Designing a minibinder against PadR

A proline sits in a loop of PadR, a bacterial transcriptional regulator, between a glycine and a second proline. Its ring offers a small nonpolar surface, and a 68-residue minibinder started out with several side chains gathered around it.

Target sequence: MDPDKYNTLRKGLLEFLILGIVSSGRVYVAEMMQRLSKTDFATQEGTLYPLLSKMRREQLLDYEWQESETGPPRKYYKLAAAGRKQLAEFREYWKSLTSLIDELGKPSCK

Starting binder: SPVERVRQILLEKGASPNDPEDKARFKRNAKRYAPFFAKQLGMSEADARRVLREYKREVQGDDSDDDQ

Computed backbone of the complex, before any changes:
């Protein structure tokens, strides 16, 4: 895939993919990266961390630290109430967009 | 480099070097982590403390004199 072809759209979609990943339960950042790495949305820490920080400030995500006996704790993210609402709205919007593309592309209307 | 190894380990645990809350949490607890990083990096605890101070300076910003 040409990396520049859908660059703007892909950046906008990454946020919703993160919401989707986290919606199934709490997720460590390493797990997010692993899941994304299997897709066309593979991303680096330099892109992911600023986005997670933004989503936290917008109250779409919460996080907690899981303490460790021997070293630094691990941060995990979970979906906040606003994030759950936004994901549900996006799922409906995406369905409607897909239908609209199909409807407007029909040669129809006799 | 040892500082880059610290950065990588902390990123894998989810800590952002640029997030104020994550920076403050690391700063409060850095001495506690020295034994862990000494083992991970294969060095003495004294050397690990030096590396953690250097990490704070180079990666988190330039408040370099917070060790007591």
């Amino acid at each position: 895939m040409d990396p520049d072809k859908y660059n703007t759209l892909r950046k906008g979609l990454l946020e919703f993919l993160i919401l989707g990943i986290v919606s199934s339960g709490r997720v460590y950042v390493a797990e997010m990266m692993q899941r994304l790495s299997k897709t066309d949305f593979a991303t680096q820490e330099g892109t992911l961390y600023p986005l997670l920080s933004k989503m936290r400030r917008e109250q779409l995500l919460d996080y907690e630290w899981q303490e460790s006996e021997t070293g630094p704790p691990r941060k995990y993210y979970k979906l906040a109430a606003a994030g759950r609402k936004q994901l549900a709205e996006f799922r409906e919007y995406w369905k409607s967009l897909t239908s609209l593309i199909d409807e407007l592309g029909k040669p129809s209307c006799k | 480099s040892p500082v880059e190894r610290v950065r990588q380990i902390l990123l894998e645990k989810g800590a952002s070097p640029n997030d104020p809350e994550d920076k403050a949490r690391f700063k409060r607890n850095a001495k506690r982590y020295a034994p862990f990083f000494a083992k991970q990096l294969g060095m003495s605890e004294a050397d690990a403390r030096r590396v953690l101070r250097e990490y704070k300076r180079e990666v988190q910003g330039d408040d370099s004199d917070d060790d007591q």

The structures and outcomes here all reflect how a computer model saw the interface, and none was measured in a lab.

That proline, the target's Pro72, lay against the binder's Leu10, Lys13, Tyr33, Phe36 and Phe37. Elsewhere, binder Leu11 rested on target Glu45 and Tyr49, while binder Asp22 and Arg25 formed salt bridges with target Lys75 and Glu67, respectively. Every change below was made to the binder, and each candidate was compared with the current lead.

The first candidate combined E12D and S16L, and the modelled interaction got much stronger. Position 12, in the first helix, remained at the fringe of the site. In the following loop, leucine replaced serine against the target's Tyr49, plausibly a better match for an aromatic ring. Binder Arg7 gained a salt bridge to target Glu45, and a backbone hydrogen bond with target Lys75 passed from binder Lys13 to Gly14. Both changes were carried forward.

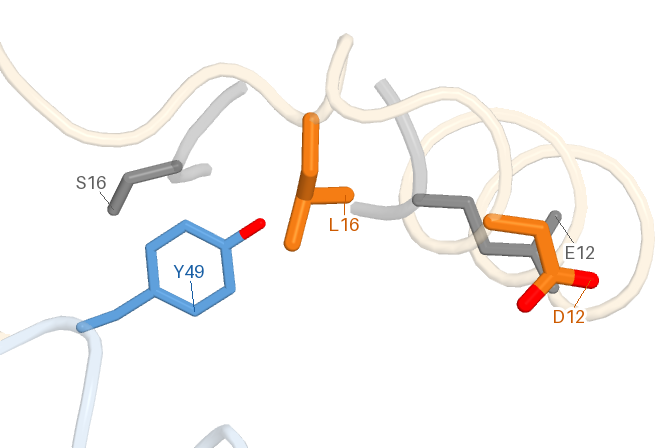
E12D and S16L with target Tyr49, showing old side chains in gray, new ones in orange and target residues in blue. In every panel, a dashed line is a polar contact in that particular model; the description keeps to bonds found in a majority of the models.

L11I with R32Y was predicted to destabilize the complex greatly. Binder Leu11 had rested on target Glu45 and Tyr49, whereas Arg32, in the second helix, only grazed target Thr70. The model could not place this candidate reliably, leaving no new contacts to interpret.

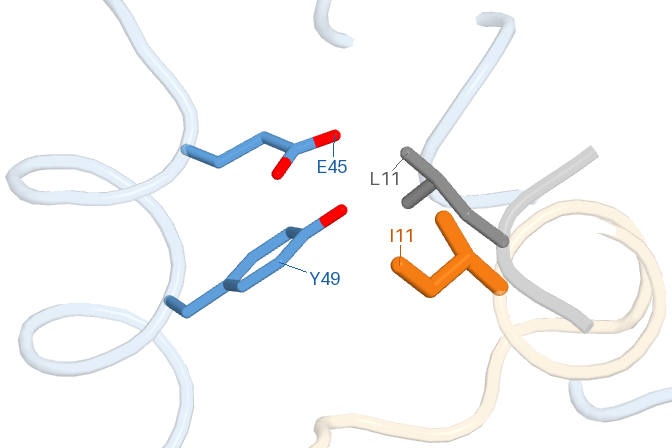
L11I with target Glu45 and Tyr49.

Pairing L11I with N18T made the modelled interaction much weaker. Isoleucine kept the contact with target Glu45 but lost Tyr49. In the binder's loop, threonine gave up asparagine's hydrogen bonds to target Ser53 and the Tyr49 backbone, bonding to Lys75 instead. Either branched side chain may have fitted poorly.

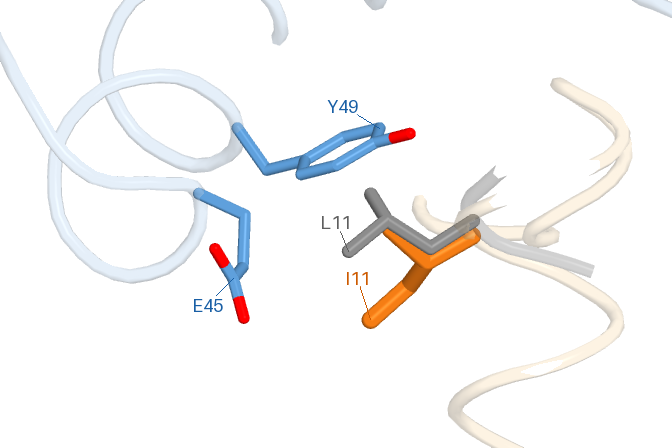
L11I beside the target's Glu45 and Tyr49.

R25M and A30G, both in the second helix, sharply weakened the predicted interaction. No trustworthy pose emerged. Methionine cannot reproduce Arg25's salt bridge to target Glu67, and although the binder's Ala30 had no steady target contact, glycine there could have loosened the helix.

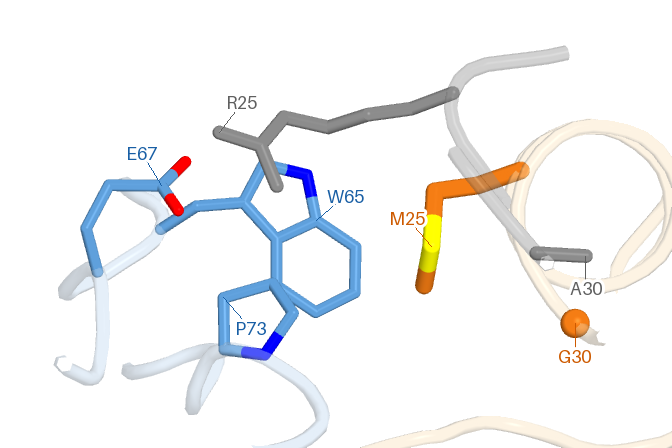
R25M and A30G with target Trp65, Glu67 and Pro73.

With G14Q and D65Q, the modelled complex became far less stable. The loop glutamine kept the backbone bond to target Lys75 and reached target Tyr28, Val29 and Ala30, but binder Lys13 and Asn18 lost hydrogen bonds. Perhaps this turn needed glycine's flexibility. Binder position 65 had no steady contact either way.

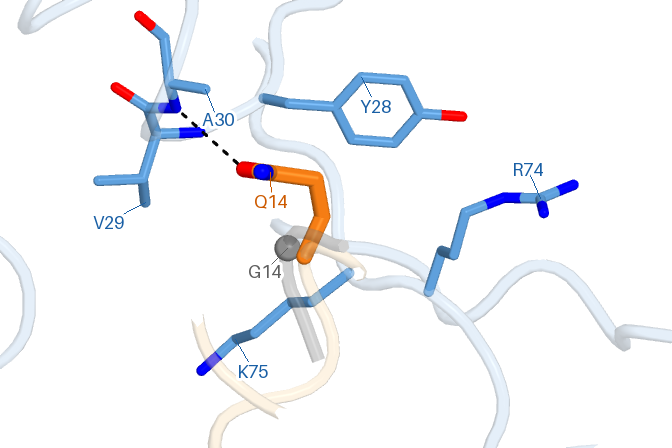
G14Q with target Tyr28, Val29, Ala30, Arg74 and Lys75.

K13Y and S64L were predicted to destabilize the complex substantially. At the end of the first helix, tyrosine removed a positive charge near target Arg74, lay against Pro72 and Arg74, and bonded to Ser68. However, binder Asn18 and Glu21 lost hydrogen bonds, possibly outweighing those gains. Binder position 64 stayed off the interface.

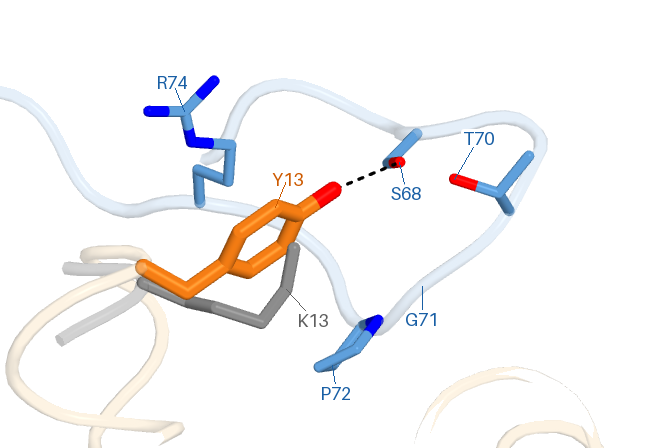
K13Y with target Ser68, Thr70, Gly71, Pro72 and Arg74.

The modelled interaction got much weaker with L16D and R25M. Aspartate put a charge against the target's Tyr49 ring, while methionine still touched target Trp65 and Pro73 but lost the Glu67 salt bridge. The binder shifted, and its Arg7 parted from target Glu45.

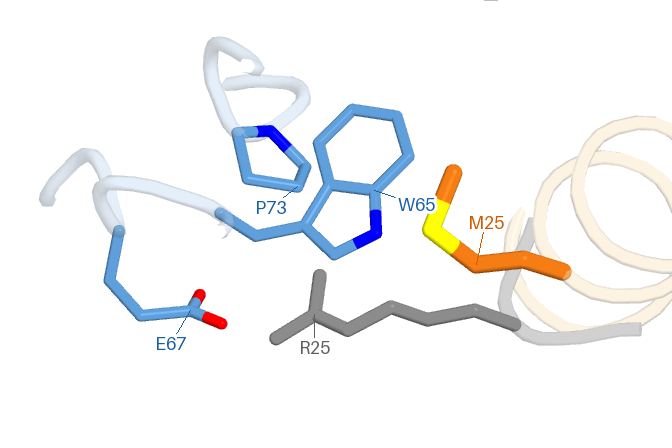
R25M with target Trp65, Glu67 and Pro73.

R32K with S64R left the predicted interaction about the same. Lysine preserved the charge and, like arginine, merely brushed target Thr70, while binder position 64 again made no steady contact. The current lead stayed in place.

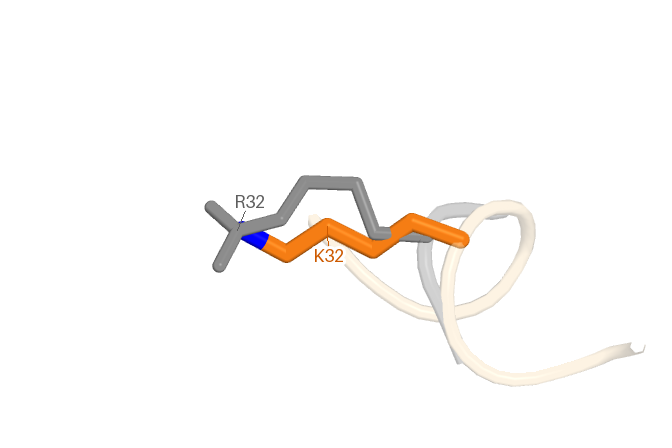
R32K, with no target residue close enough to draw.

Next came A15L and K56F, which greatly destabilized the modelled complex. The loop alanine had touched target Pro72, but leucine met Trp65 instead, and the backbone bonds to target Arg74 and Lys75 were lost or rearranged. The larger side chain may have crowded the loop. Binder position 56, in the third helix, had no steady contact before or after.

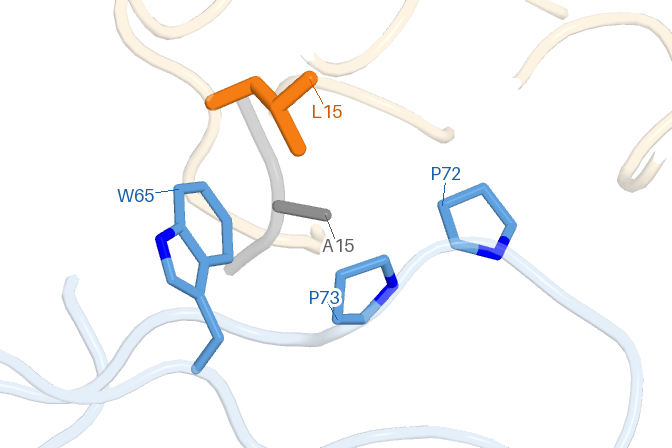
A15L with target Trp65, Pro72 and Pro73.

For L11F with F36Q, the modelled interaction got weaker. Phenylalanine at 11 kept target Glu45 but traded Tyr49 for Ala30 and Met33. Glutamine at 36 replaced a ring lying across target Thr70, Gly71 and Pro72 with a hydrogen bond to the Gly71 backbone, and binder Phe37 also left Pro72. Lost packing at either site could explain the result.

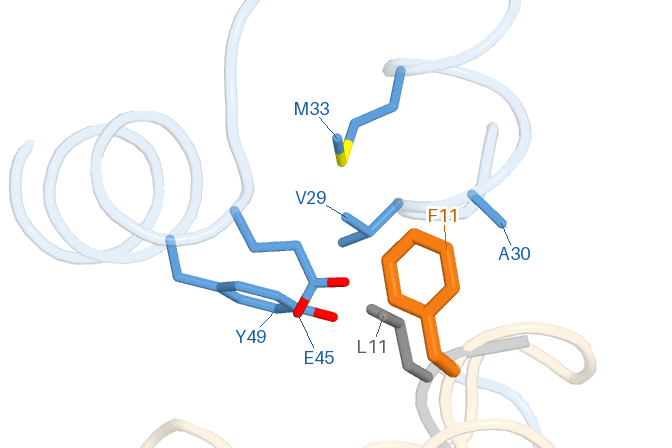
L11F with target Val29, Ala30, Met33, Glu45 and Tyr49.

D12I and A15S were predicted to stabilize the complex. Isoleucine, like aspartate, only skimmed target Tyr28 and Ala30. Serine kept alanine's contact with target Pro72 and added hydrogen bonds to the backbone of Pro72 and Pro73, while binder Lys13 settled against Pro72. A small hydroxyl-bearing residue seemed to suit this spot, though the changes were not tested separately. Both joined the current lead.

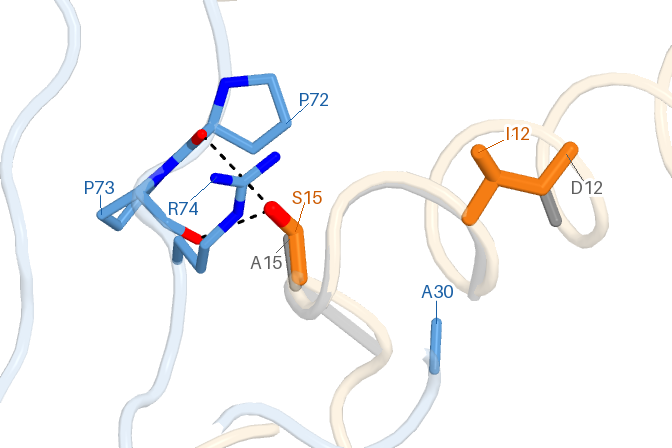
A15S and D12I with target Ala30, Pro72, Pro73 and Arg74.

Introducing D19N and E21K made the modelled interaction far weaker. The loop's Asp19 had formed a salt bridge with target Lys75 and a hydrogen bond with Ser53, but neutral asparagine bonded to Tyr63 instead. Lysine at 21 lost glutamate's bond to target Tyr63. Removing negative charge near that target lysine was probably costly.

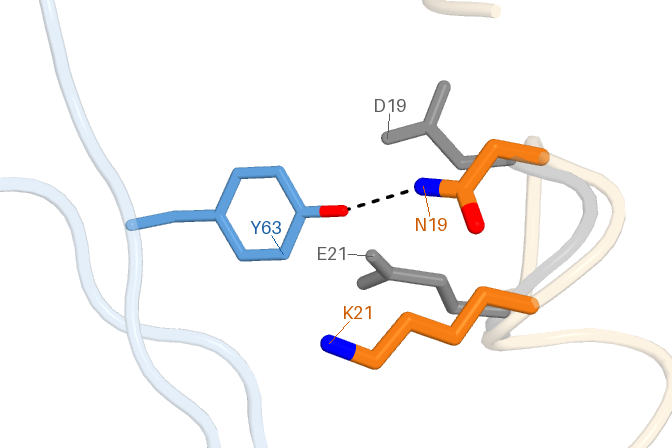
D19N and E21K with target Tyr63, the old binder laid onto the new pose.

A large drop in predicted stability followed N18L and D22T. Leucine still touched target Tyr49 but could not make asparagine's side-chain hydrogen bonds. Threonine, early in the second helix, stayed on target Trp65 but reduced the Lys75 salt bridge to a hydrogen bond. Both changes stripped away polar pairing.

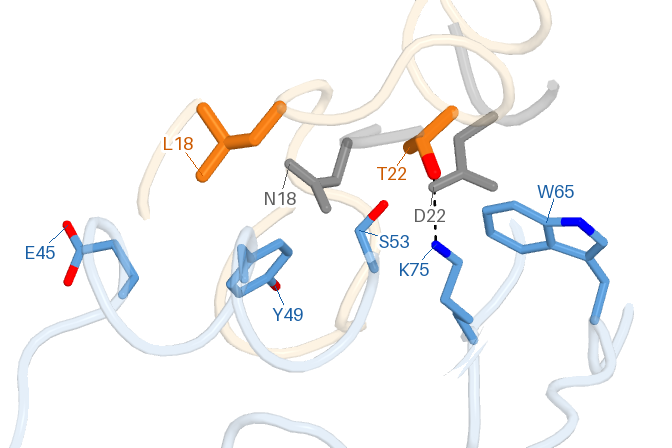
D22T and N18L with target Glu45, Tyr49, Ser53, Trp65 and Lys75.

E21Q together with D22A also weakened the modelled interaction severely. The pair removed acids that had engaged target Tyr63 and Lys75. That loss is a plausible cause, but the new pose was too uncertain to check.

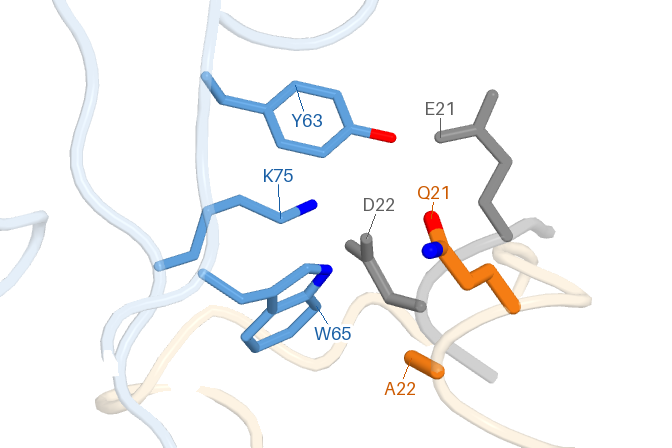
D22A and E21Q with target Tyr63, Trp65 and Lys75.

I12L and K13R made no appreciable difference to the predicted interaction. Leucine remained peripheral. Arginine kept lysine's charge, its contact with target Pro72 and its backbone bond to Arg74. It added hydrogen bonds to target Ser68 and the Pro72 backbone without evident benefit, and neither change was kept.

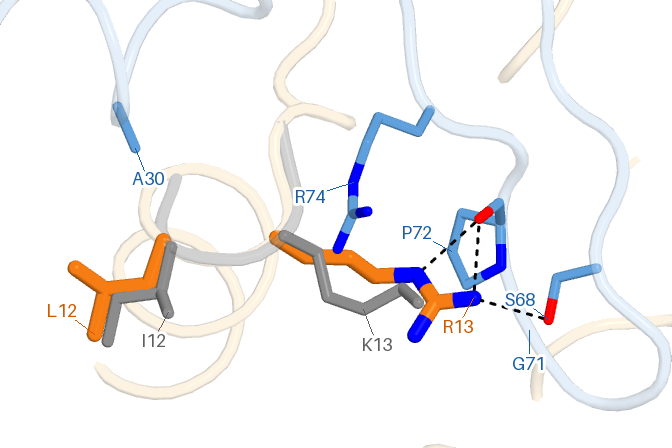
K13R and I12L with target Ala30, Ser68, Gly71, Pro72 and Arg74.

The candidate carrying E21D and Y33S was predicted to destabilize the complex considerably. Aspartate kept the charge but scarcely reached target Tyr63. Serine, replacing a broad ring in the second helix, left target Gly71, Pro72 and Pro73 largely uncovered. Both side chains appeared too short.

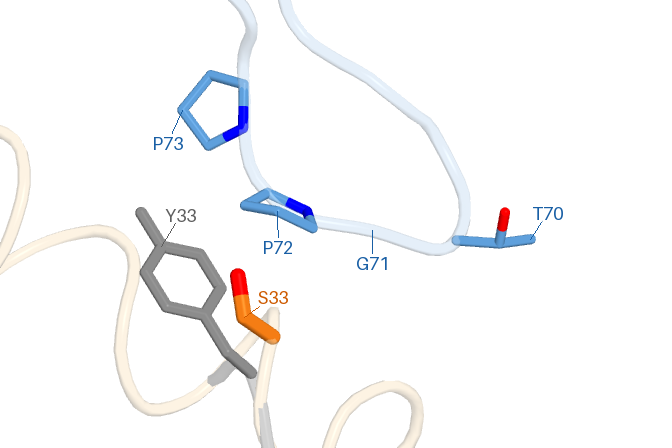
Y33S with target Thr70, Gly71, Pro72 and Pro73.

I12L with F37T produced a much weaker modelled interaction. Threonine lost phenylalanine's contact with target Pro72, and binder Tyr33 slipped off target Gly71. Since I12L stayed at the edge and had been tolerated alongside K13R, the missing ring was the likelier cause.

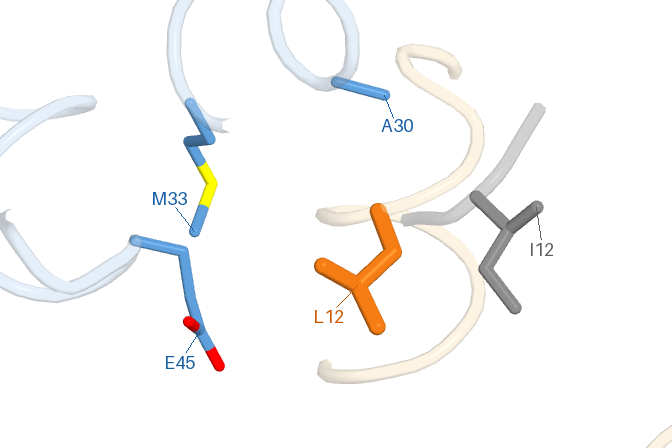
I12L with target Ala30, Met33 and Glu45.

Combining K13Y and S15A made the modelled complex far less stable. Tyrosine again reached target Ser68, Pro72 and Arg74, while alanine gave up serine's bonds to the target's proline pair. Binder Asp19 also lost its links to target Ser53 and Lys75. As before, tyrosine's extra contacts came with losses elsewhere, though S15A may have contributed.

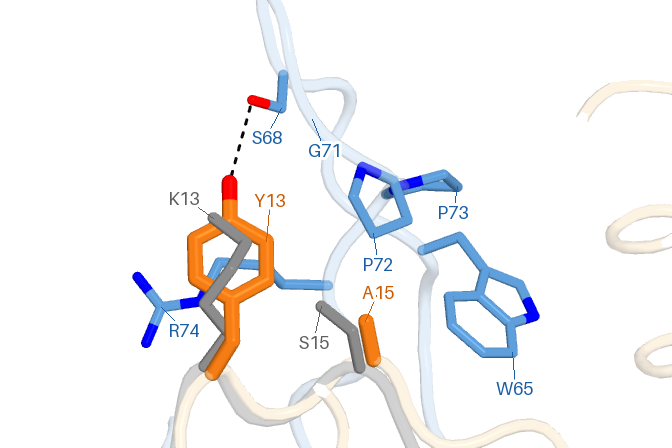
K13Y and S15A with target Trp65, Ser68, Gly71, Pro72, Pro73 and Arg74.

The best design overall came from the D12I and A15S candidate, and differed from the start by E12I, A15S and S16L. Its interface was modelled with confidence, and its predicted interaction was much stronger than the starting binder's.

Final binder: SPVERVRQILLIKGSLPNDPEDKARFKRNAKRYAPFFAKQLGMSEADARRVLREYKREVQGDDSDDDQ

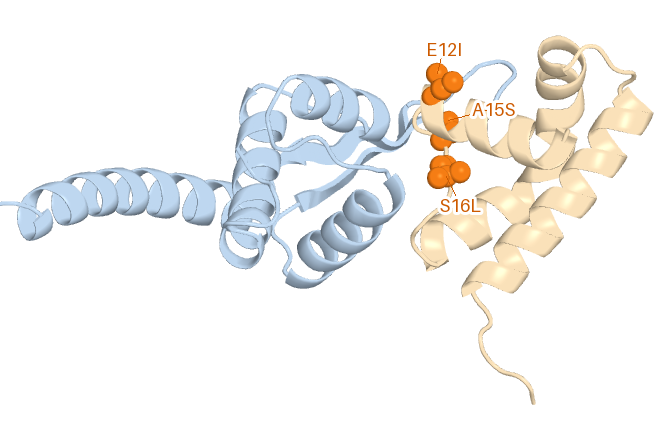
The whole final complex, with the target pale blue, the binder pale orange and side chains that differ from the start as orange spheres.

Because changes came in pairs, advice on single positions is inference. The predictions favor covering the target's Pro72 loop with aromatic rings at binder positions 33, 36 and 37, supported by Leu10 and a lysine or arginine at 13. They favor leucines at binder positions 11 and 16 against target Tyr49, and a compact loop with Gly14 and Ser15 bonding to the target's backbone.

Among polar contacts, they favor binder Asn18 for target Tyr49 and Ser53, aspartates at 19 and 22 for target Lys75, and the full reach of Glu21 for target Tyr63. Arginines at binder positions 7 and 25 complement target Glu45 and Glu67, while position 12 appears more forgiving. The changes to avoid, on these predictions, are adding bulk at 14 or 15, placing tyrosine at 13, removing the aromatic rings, and neutralizing the charges that pair with the target.